# A minibinder against a fungal AB hydrolase-1 domain-containing protein

A surface that mixes tryptophans and aliphatic side chains with arginines poses a chemical problem: a binder must cover the nonpolar groups without leaving nearby charges cut off from both water and polar partners. A 77-residue minibinder was modelled against such a site, largely helical, on an AB hydrolase-1 domain-containing protein from Hypocreomycetidae. All structures and binding effects were computed rather than measured.

Target sequence: MTKSRKSTVNVPHLGGIDAAYLMPEALDNSKPTLILIHGFMMSSEVYDKHYNSTFLKERVNLIGIDLLGHGETRTKNETFTYWDSAIMGLQVMEALGVKRSFVLGTSQGGWVAARMCLLAPDKVRVIR

Starting binder sequence: SSNEDAFVIVIGPGEDNYDDAKQFIKAVKDGDESFAKSFLRRNLEIPISEIEVLDSDEEKQKAKVRVKGVALEIVVN

Each design was made from, and compared with, the best sequence so far, termed the parent sequence. Below, residues numbered up to 77 belong to the binder, and those with higher numbers to the target.

## Strand 1 and the loops beside target Trp83

The first design changed valine 10 to serine, glutamate 45 to glycine and isoleucine 74 to valine. Val10 had rested against target Arg128 and Ile74 had grazed Trp111, while Glu45 had formed a salt bridge with Arg115 and a backbone hydrogen bond to Trp83. What these mutations did was reduce predicted binding. No reliable bound structure emerged. Loss of the salt bridge was a plausible cause, although it was not isolated.

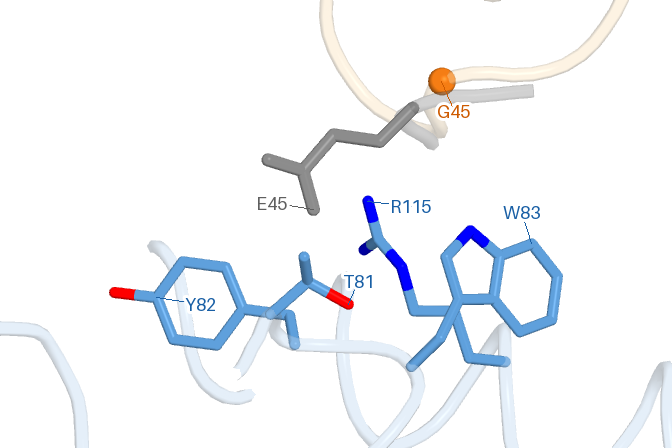
Glutamate 45 to glycine, with the old side chain in gray, the new residue in orange and target Thr81, Tyr82, Trp83 and Arg115 in blue. Dashes in these pictures mark polar contacts in a single prediction; a bond that most other predictions lack is treated as absent in the text.

Isoleucine 46 to methionine and lysine 68 to glycine altered two loop residues that had lain against target Trp83. This variant was predicted to bind less avidly than the parent sequence. Its placement was uncertain, perhaps because two supports for the same indole ring had changed at once.

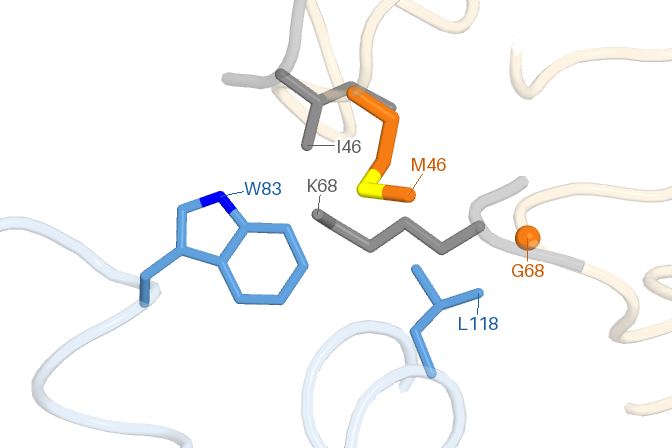
Isoleucine 46 to methionine and lysine 68 to glycine, with target Trp83 and Leu118.

In strand 1, phenylalanine 7 to valine was paired with valine 8 to alanine. Phe7 had contacted target Cys117, Pro121 and Arg125, whereas Val8 had only brushed Val126. So edited, the binder was expected to bind about as strongly, and the parent sequence was kept. Val7 met Cys117 and Val126, and Ala8 reached Arg128, so the new contacts may have offset those lost with the ring.

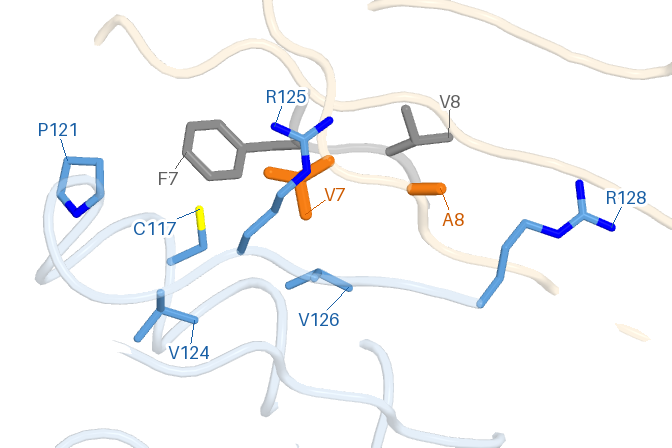
Phenylalanine 7 to valine and valine 8 to alanine, with target Cys117, Pro121, Arg125, Val126 and Arg128.

Valine 10 to proline, asparagine 43 to valine and glutamate 45 to glycine came next. Val10 had touched target Arg128, Asn43 had engaged Trp111 and Arg115, and Glu45 had bonded to Trp83 and Arg115. Against the parent sequence, the variant lost on predicted affinity. It had no dependable binding mode. Proline lacks the amide hydrogen used in strand pairing, valine suits helices poorly and glycine cannot form a salt bridge, so any of them could have contributed.

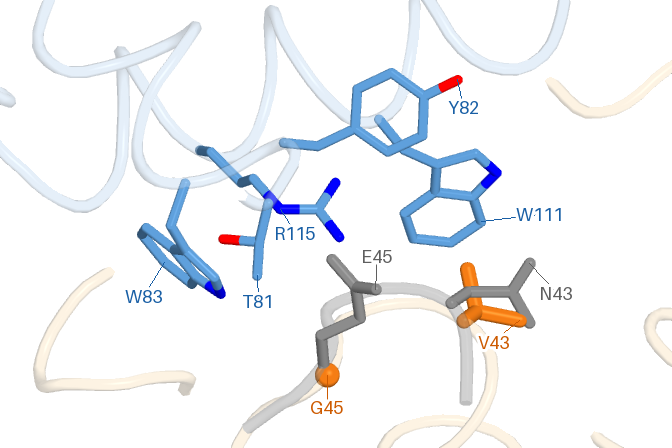
Asparagine 43 to valine and glutamate 45 to glycine, with target Thr81, Trp83, Trp111 and Arg115.

## Helix 2 and the surface around target Trp111

Phenylalanine 7 to valine, leucine 44 to methionine and lysine 68 to glycine were combined. Leu44, in helix 2, had sat against target Trp111 and Leu118, with backbone hydrogen bonds to Trp83 and Arg115. Phe7 had covered Cys117, Pro121 and Arg125, and Lys68 had leaned on Trp83. The variant was predicted to bind better and became the parent sequence.

The binder shifted on the target. Met44 contacted Trp111, Ala114 and Arg115, Val7 met Ala114 and Val126, and Gly68 skimmed Leu118. Glu15 gained hydrogen bonds to Ser107 and Gln108, and Ile9 exchanged Ala114 for Gly110, while Val10 left Arg128 and the backbone bonds to Trp83 were lost. A flexible methionine and two smaller residues may together have allowed a closer fit.

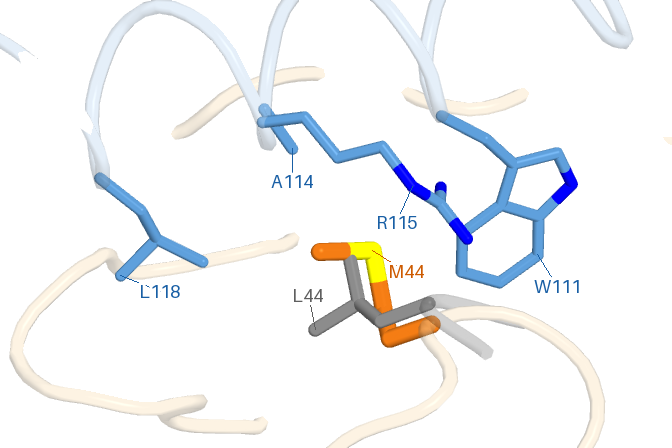
Leucine 44 to methionine, with target Trp111, Ala114, Arg115 and Leu118.

Serine 1 to asparagine and asparagine 3 to aspartate, at positions without stable target contacts, accompanied methionine 44 to leucine, which replaced the side chain lying on Trp111, Ala114 and Arg115. With these in place, the modelled binder appeared to underperform the parent sequence by a wide margin. It could not be positioned reliably. Branched leucine, although accommodated at the start, may have fitted the shifted interface poorly.

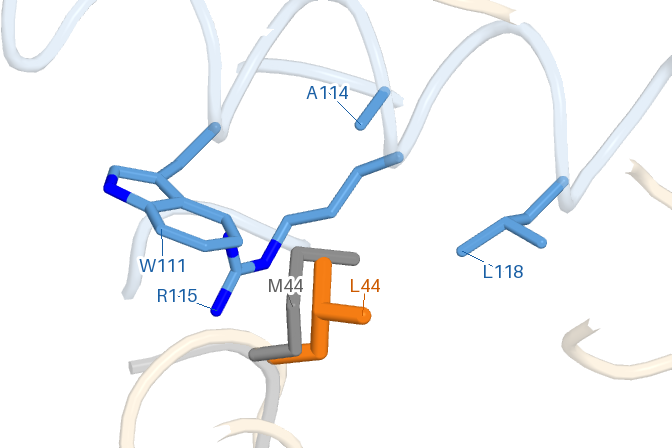
Methionine 44 to leucine, with target Trp111, Ala114, Arg115 and Leu118.

Asparagine 43 to tryptophan was tested alone. Asn43 had lain against target Trp111 and made a backbone hydrogen bond to Arg115. The effect was to reduce predicted binding sharply. No credible complex resulted, suggesting that there was little room for a second indole beside Trp111.

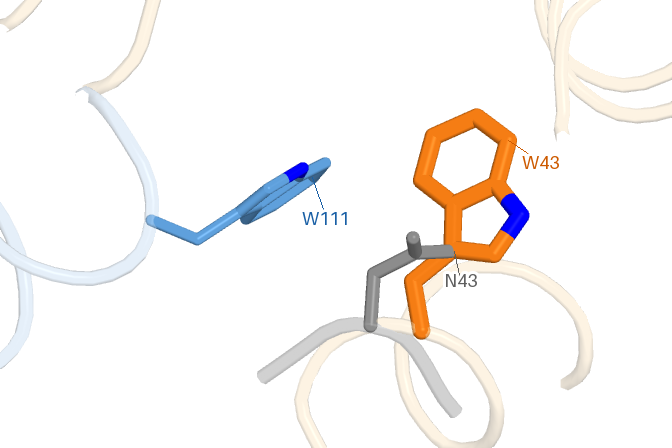
Asparagine 43 to tryptophan, with target Trp111.

Phenylalanine 39 to histidine and methionine 44 to leucine changed two helix 2 residues that had both contacted target Trp111. The variant was predicted to bind far less avidly than the parent sequence. Its orientation was unresolved. Histidine offers a smaller, more polar ring, but the leucine shared with the earlier reversion was an equally plausible cause.

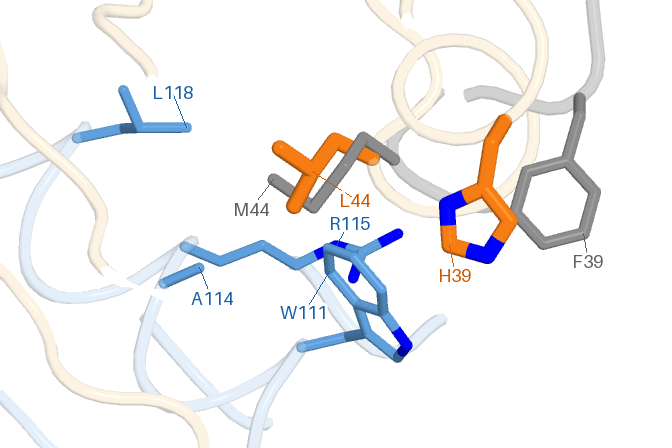
Methionine 44 to leucine and phenylalanine 39 to histidine, with target Trp111, Ala114, Arg115 and Leu118.

## The amino-terminal segment and the loop after helix 2

Alanine 6 to leucine enlarged a loop residue that had scarcely reached target Val126. With this mutation, the binder was expected to bind less strongly. Leu6 only grazed Val126 and Arg128, and Asp5 gained a salt bridge with Arg125. These contacts did not explain the decline.

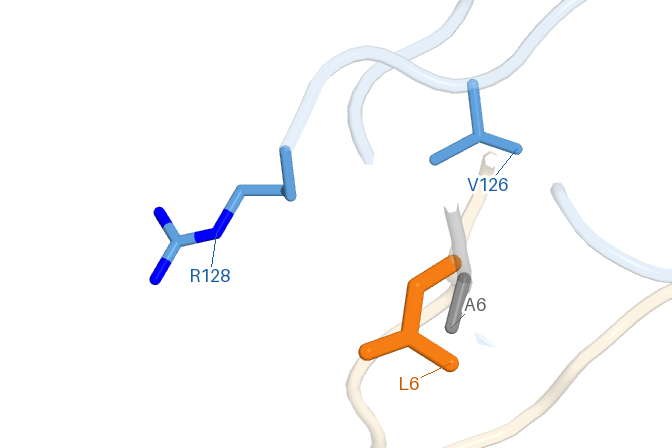
Alanine 6 to leucine, with target Val126 and Arg128.

Isoleucine 9 to leucine was joined by glutamate 45 to aspartate. Ile9 had covered target Gly110 and Trp111, while Glu45 had touched Trp83 and paired with Arg115. Against the parent sequence, the variant lost heavily on computed affinity. No trustworthy arrangement was found. Leucine favors strands less than isoleucine does, and aspartate has a shorter reach than glutamate, so either might have been responsible.

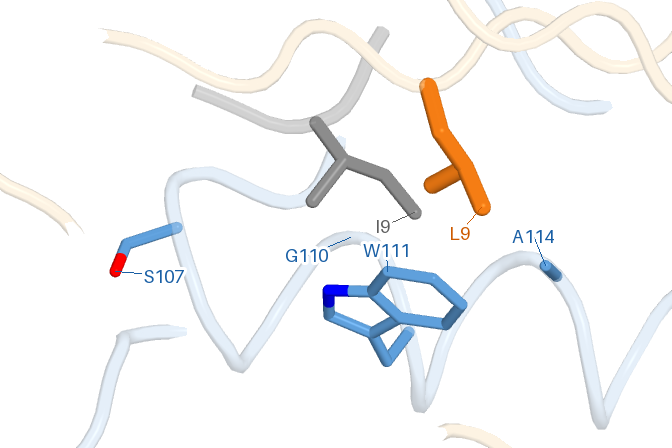
Isoleucine 9 to leucine, with target Ser107, Gly110, Trp111 and Ala114.

Valine 10 to glutamate and isoleucine 51 to leucine followed. Val10 had marginal contact with target Ser107, and Ile51, in a loop, had no persistent target contact. The variant bound better in the prediction, and both mutations were carried forward. Neither position gained contacts, but Asp5 now lay against Arg128 and formed a salt bridge with it, while Met44 lost its packing against Arg115. The benefit was presumably indirect and could not be assigned to either mutation.

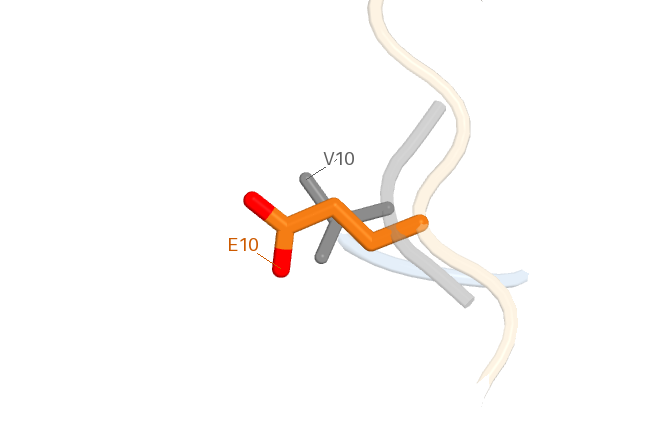
Valine 10 to glutamate, with no target residue near enough to be drawn.

Glutamate 45 to tryptophan replaced the loop's salt-bridge partner for target Arg115. With tryptophan in place, the modelled binder appeared to fall far short of the parent sequence. It adopted no well-defined position. This single mutation supported a role for the carboxylate, although the added bulk may also have mattered.

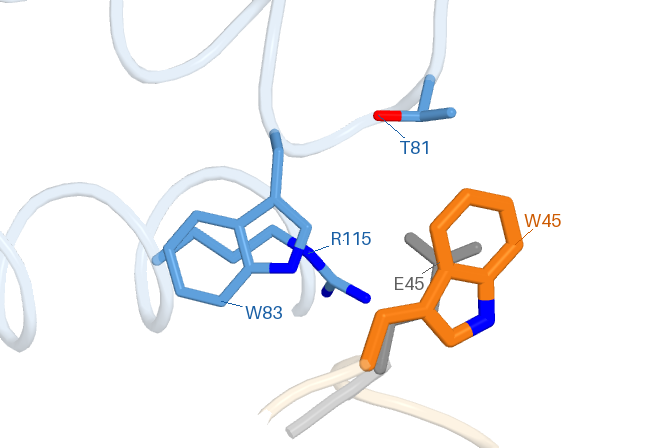
Glutamate 45 to tryptophan, with target Thr81, Trp83 and Arg115.

Isoleucine 46 to methionine, at a residue resting on target Trp83, was then made alone. What it did was boost predicted binding, and it entered the parent sequence. Met46 stayed on Trp83, while Glu45 gained contact with Thr81 and recovered its backbone hydrogen bond to Trp83. The unbranched side chain probably let the loop settle. The same mutation had fared worse alongside Gly68 in the starting sequence, which suggested a dependence on context.

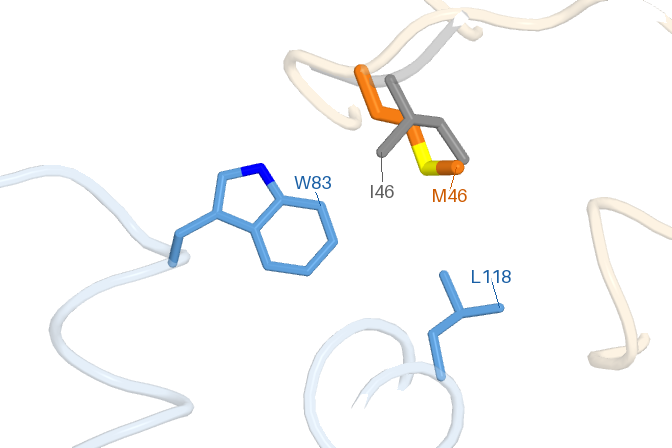
Isoleucine 46 to methionine, with target Trp83 and Leu118.

## The sheet and helix facing target Trp111 to Leu118

One design combined isoleucine 9 to phenylalanine, methionine 44 to tyrosine and valine 67 to isoleucine. Ile9 had contacted target Gly110 and Trp111, Met44 had lain across Trp111, Ala114 and Arg115, and Val67, in strand 3, had brushed Leu118. The variant was predicted to bind much less avidly than the parent sequence. No reliable complex was obtained, possibly because two new aromatic rings crowded the target helix.

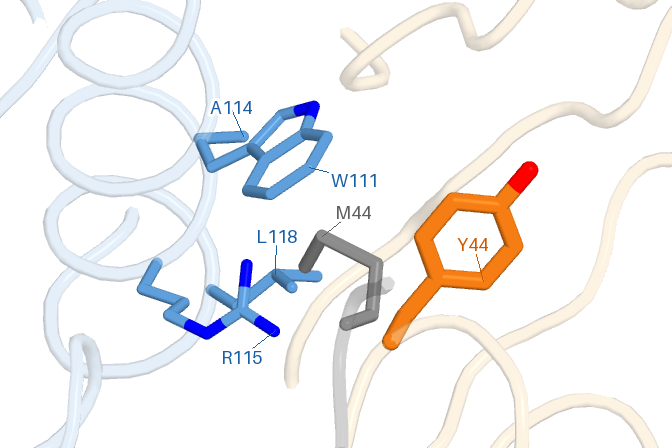
Methionine 44 to tyrosine, with target Trp111, Ala114, Arg115 and Leu118.

Glycine 69 to valine altered the loop between strands 3 and 4, at a position with no lasting target contact. So edited, the binder was expected to bind far less strongly. Its placement was uncertain, and contacts offered no explanation. The turn may have required backbone angles that glycine adopts readily and valine does not.

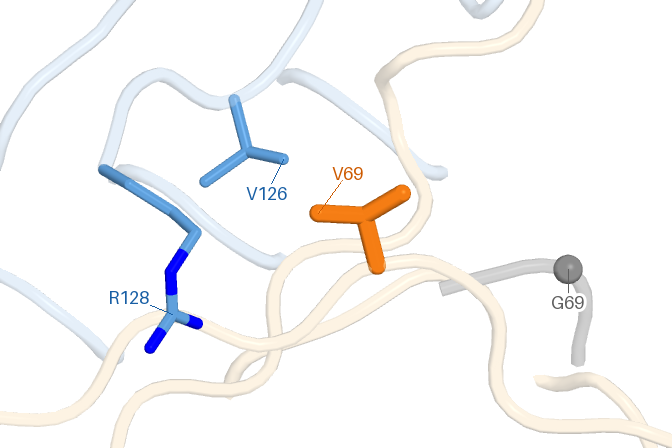
Glycine 69 to valine, with target Val126 and Arg128.

Valine 70 to leucine lengthened a strand 4 side chain that had rested on target Cys117 and Leu118. Against the parent sequence, the variant roughly tied on predicted affinity and was not retained. Leu70 additionally reached Ala114, but lost packing between Glu15 and Gln108 and between Glu45 and Thr81 may have cancelled any gain.

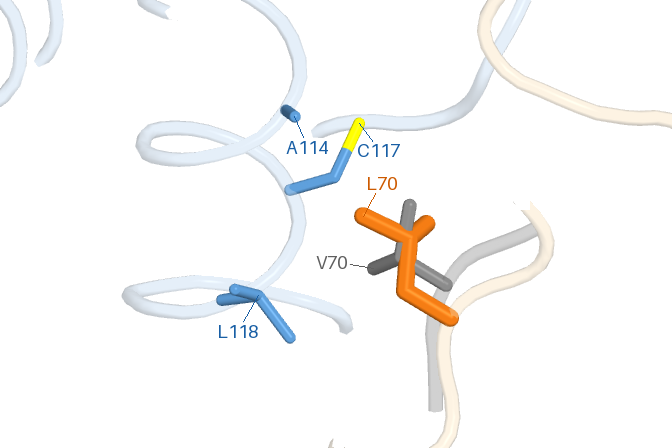
Valine 70 to leucine, with target Ala114, Cys117 and Leu118.

Asparagine 43 to valine revisited the helix 2 residue that touched target Trp111 and made a backbone hydrogen bond to Arg115. The variant was predicted to bind far worse. Val43 kept both interactions, yet Phe39 lost Trp111, Met44 lost Ala114, and Glu15 lost its hydrogen bond to Ser107. Branching close to the backbone may have disturbed how the helix sat.

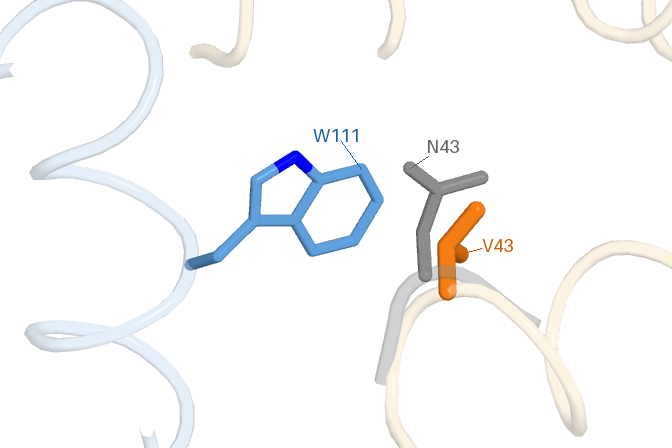
Asparagine 43 to valine, with target Trp111.

## The interface as a whole

The best design carried Val7, Glu10, Met44, Met46, Leu51 and Gly68, and was predicted to bind far better than the start, with a confidently modelled interface.

Final binder sequence: SSNEDAVVIEIGPGEDNYDDAKQFIKAVKDGDESFAKSFLRRNMEMPISELEVLDSDEEKQKAKVRVGGVALEIVVN

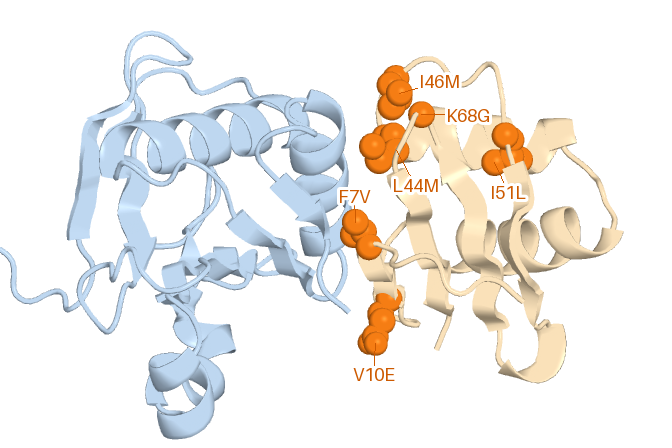
The whole final complex, with the target in pale blue, the binder in pale orange and side chains that differ from the start as orange spheres.

The predictions favored a closely fitted cover for target Trp111, supplied by binder Ile9, Phe39, Asn43, Met44 and Ile74. Modest aliphatic side chains at positions 7 and 70 suited the neighboring nonpolar surface. Flexible methionine was preferred at position 46, against Trp83, and probably at 44, although that position was never changed alone. Polar residues bordered this core: Glu45 paired with Arg115, Asp5 paired with Arg128, Glu15 bonded to Ser107 and Gln108, and Asn17 bonded to Gln108.

The predictions disfavored tryptophan or valine at position 43, valine in place of Gly69, leucine at position 6 and every design that replaced Glu45. On the weaker evidence of combined mutations, they also argued for keeping Ile9 and Phe39 and for avoiding aromatic bulk at positions 9 and 44.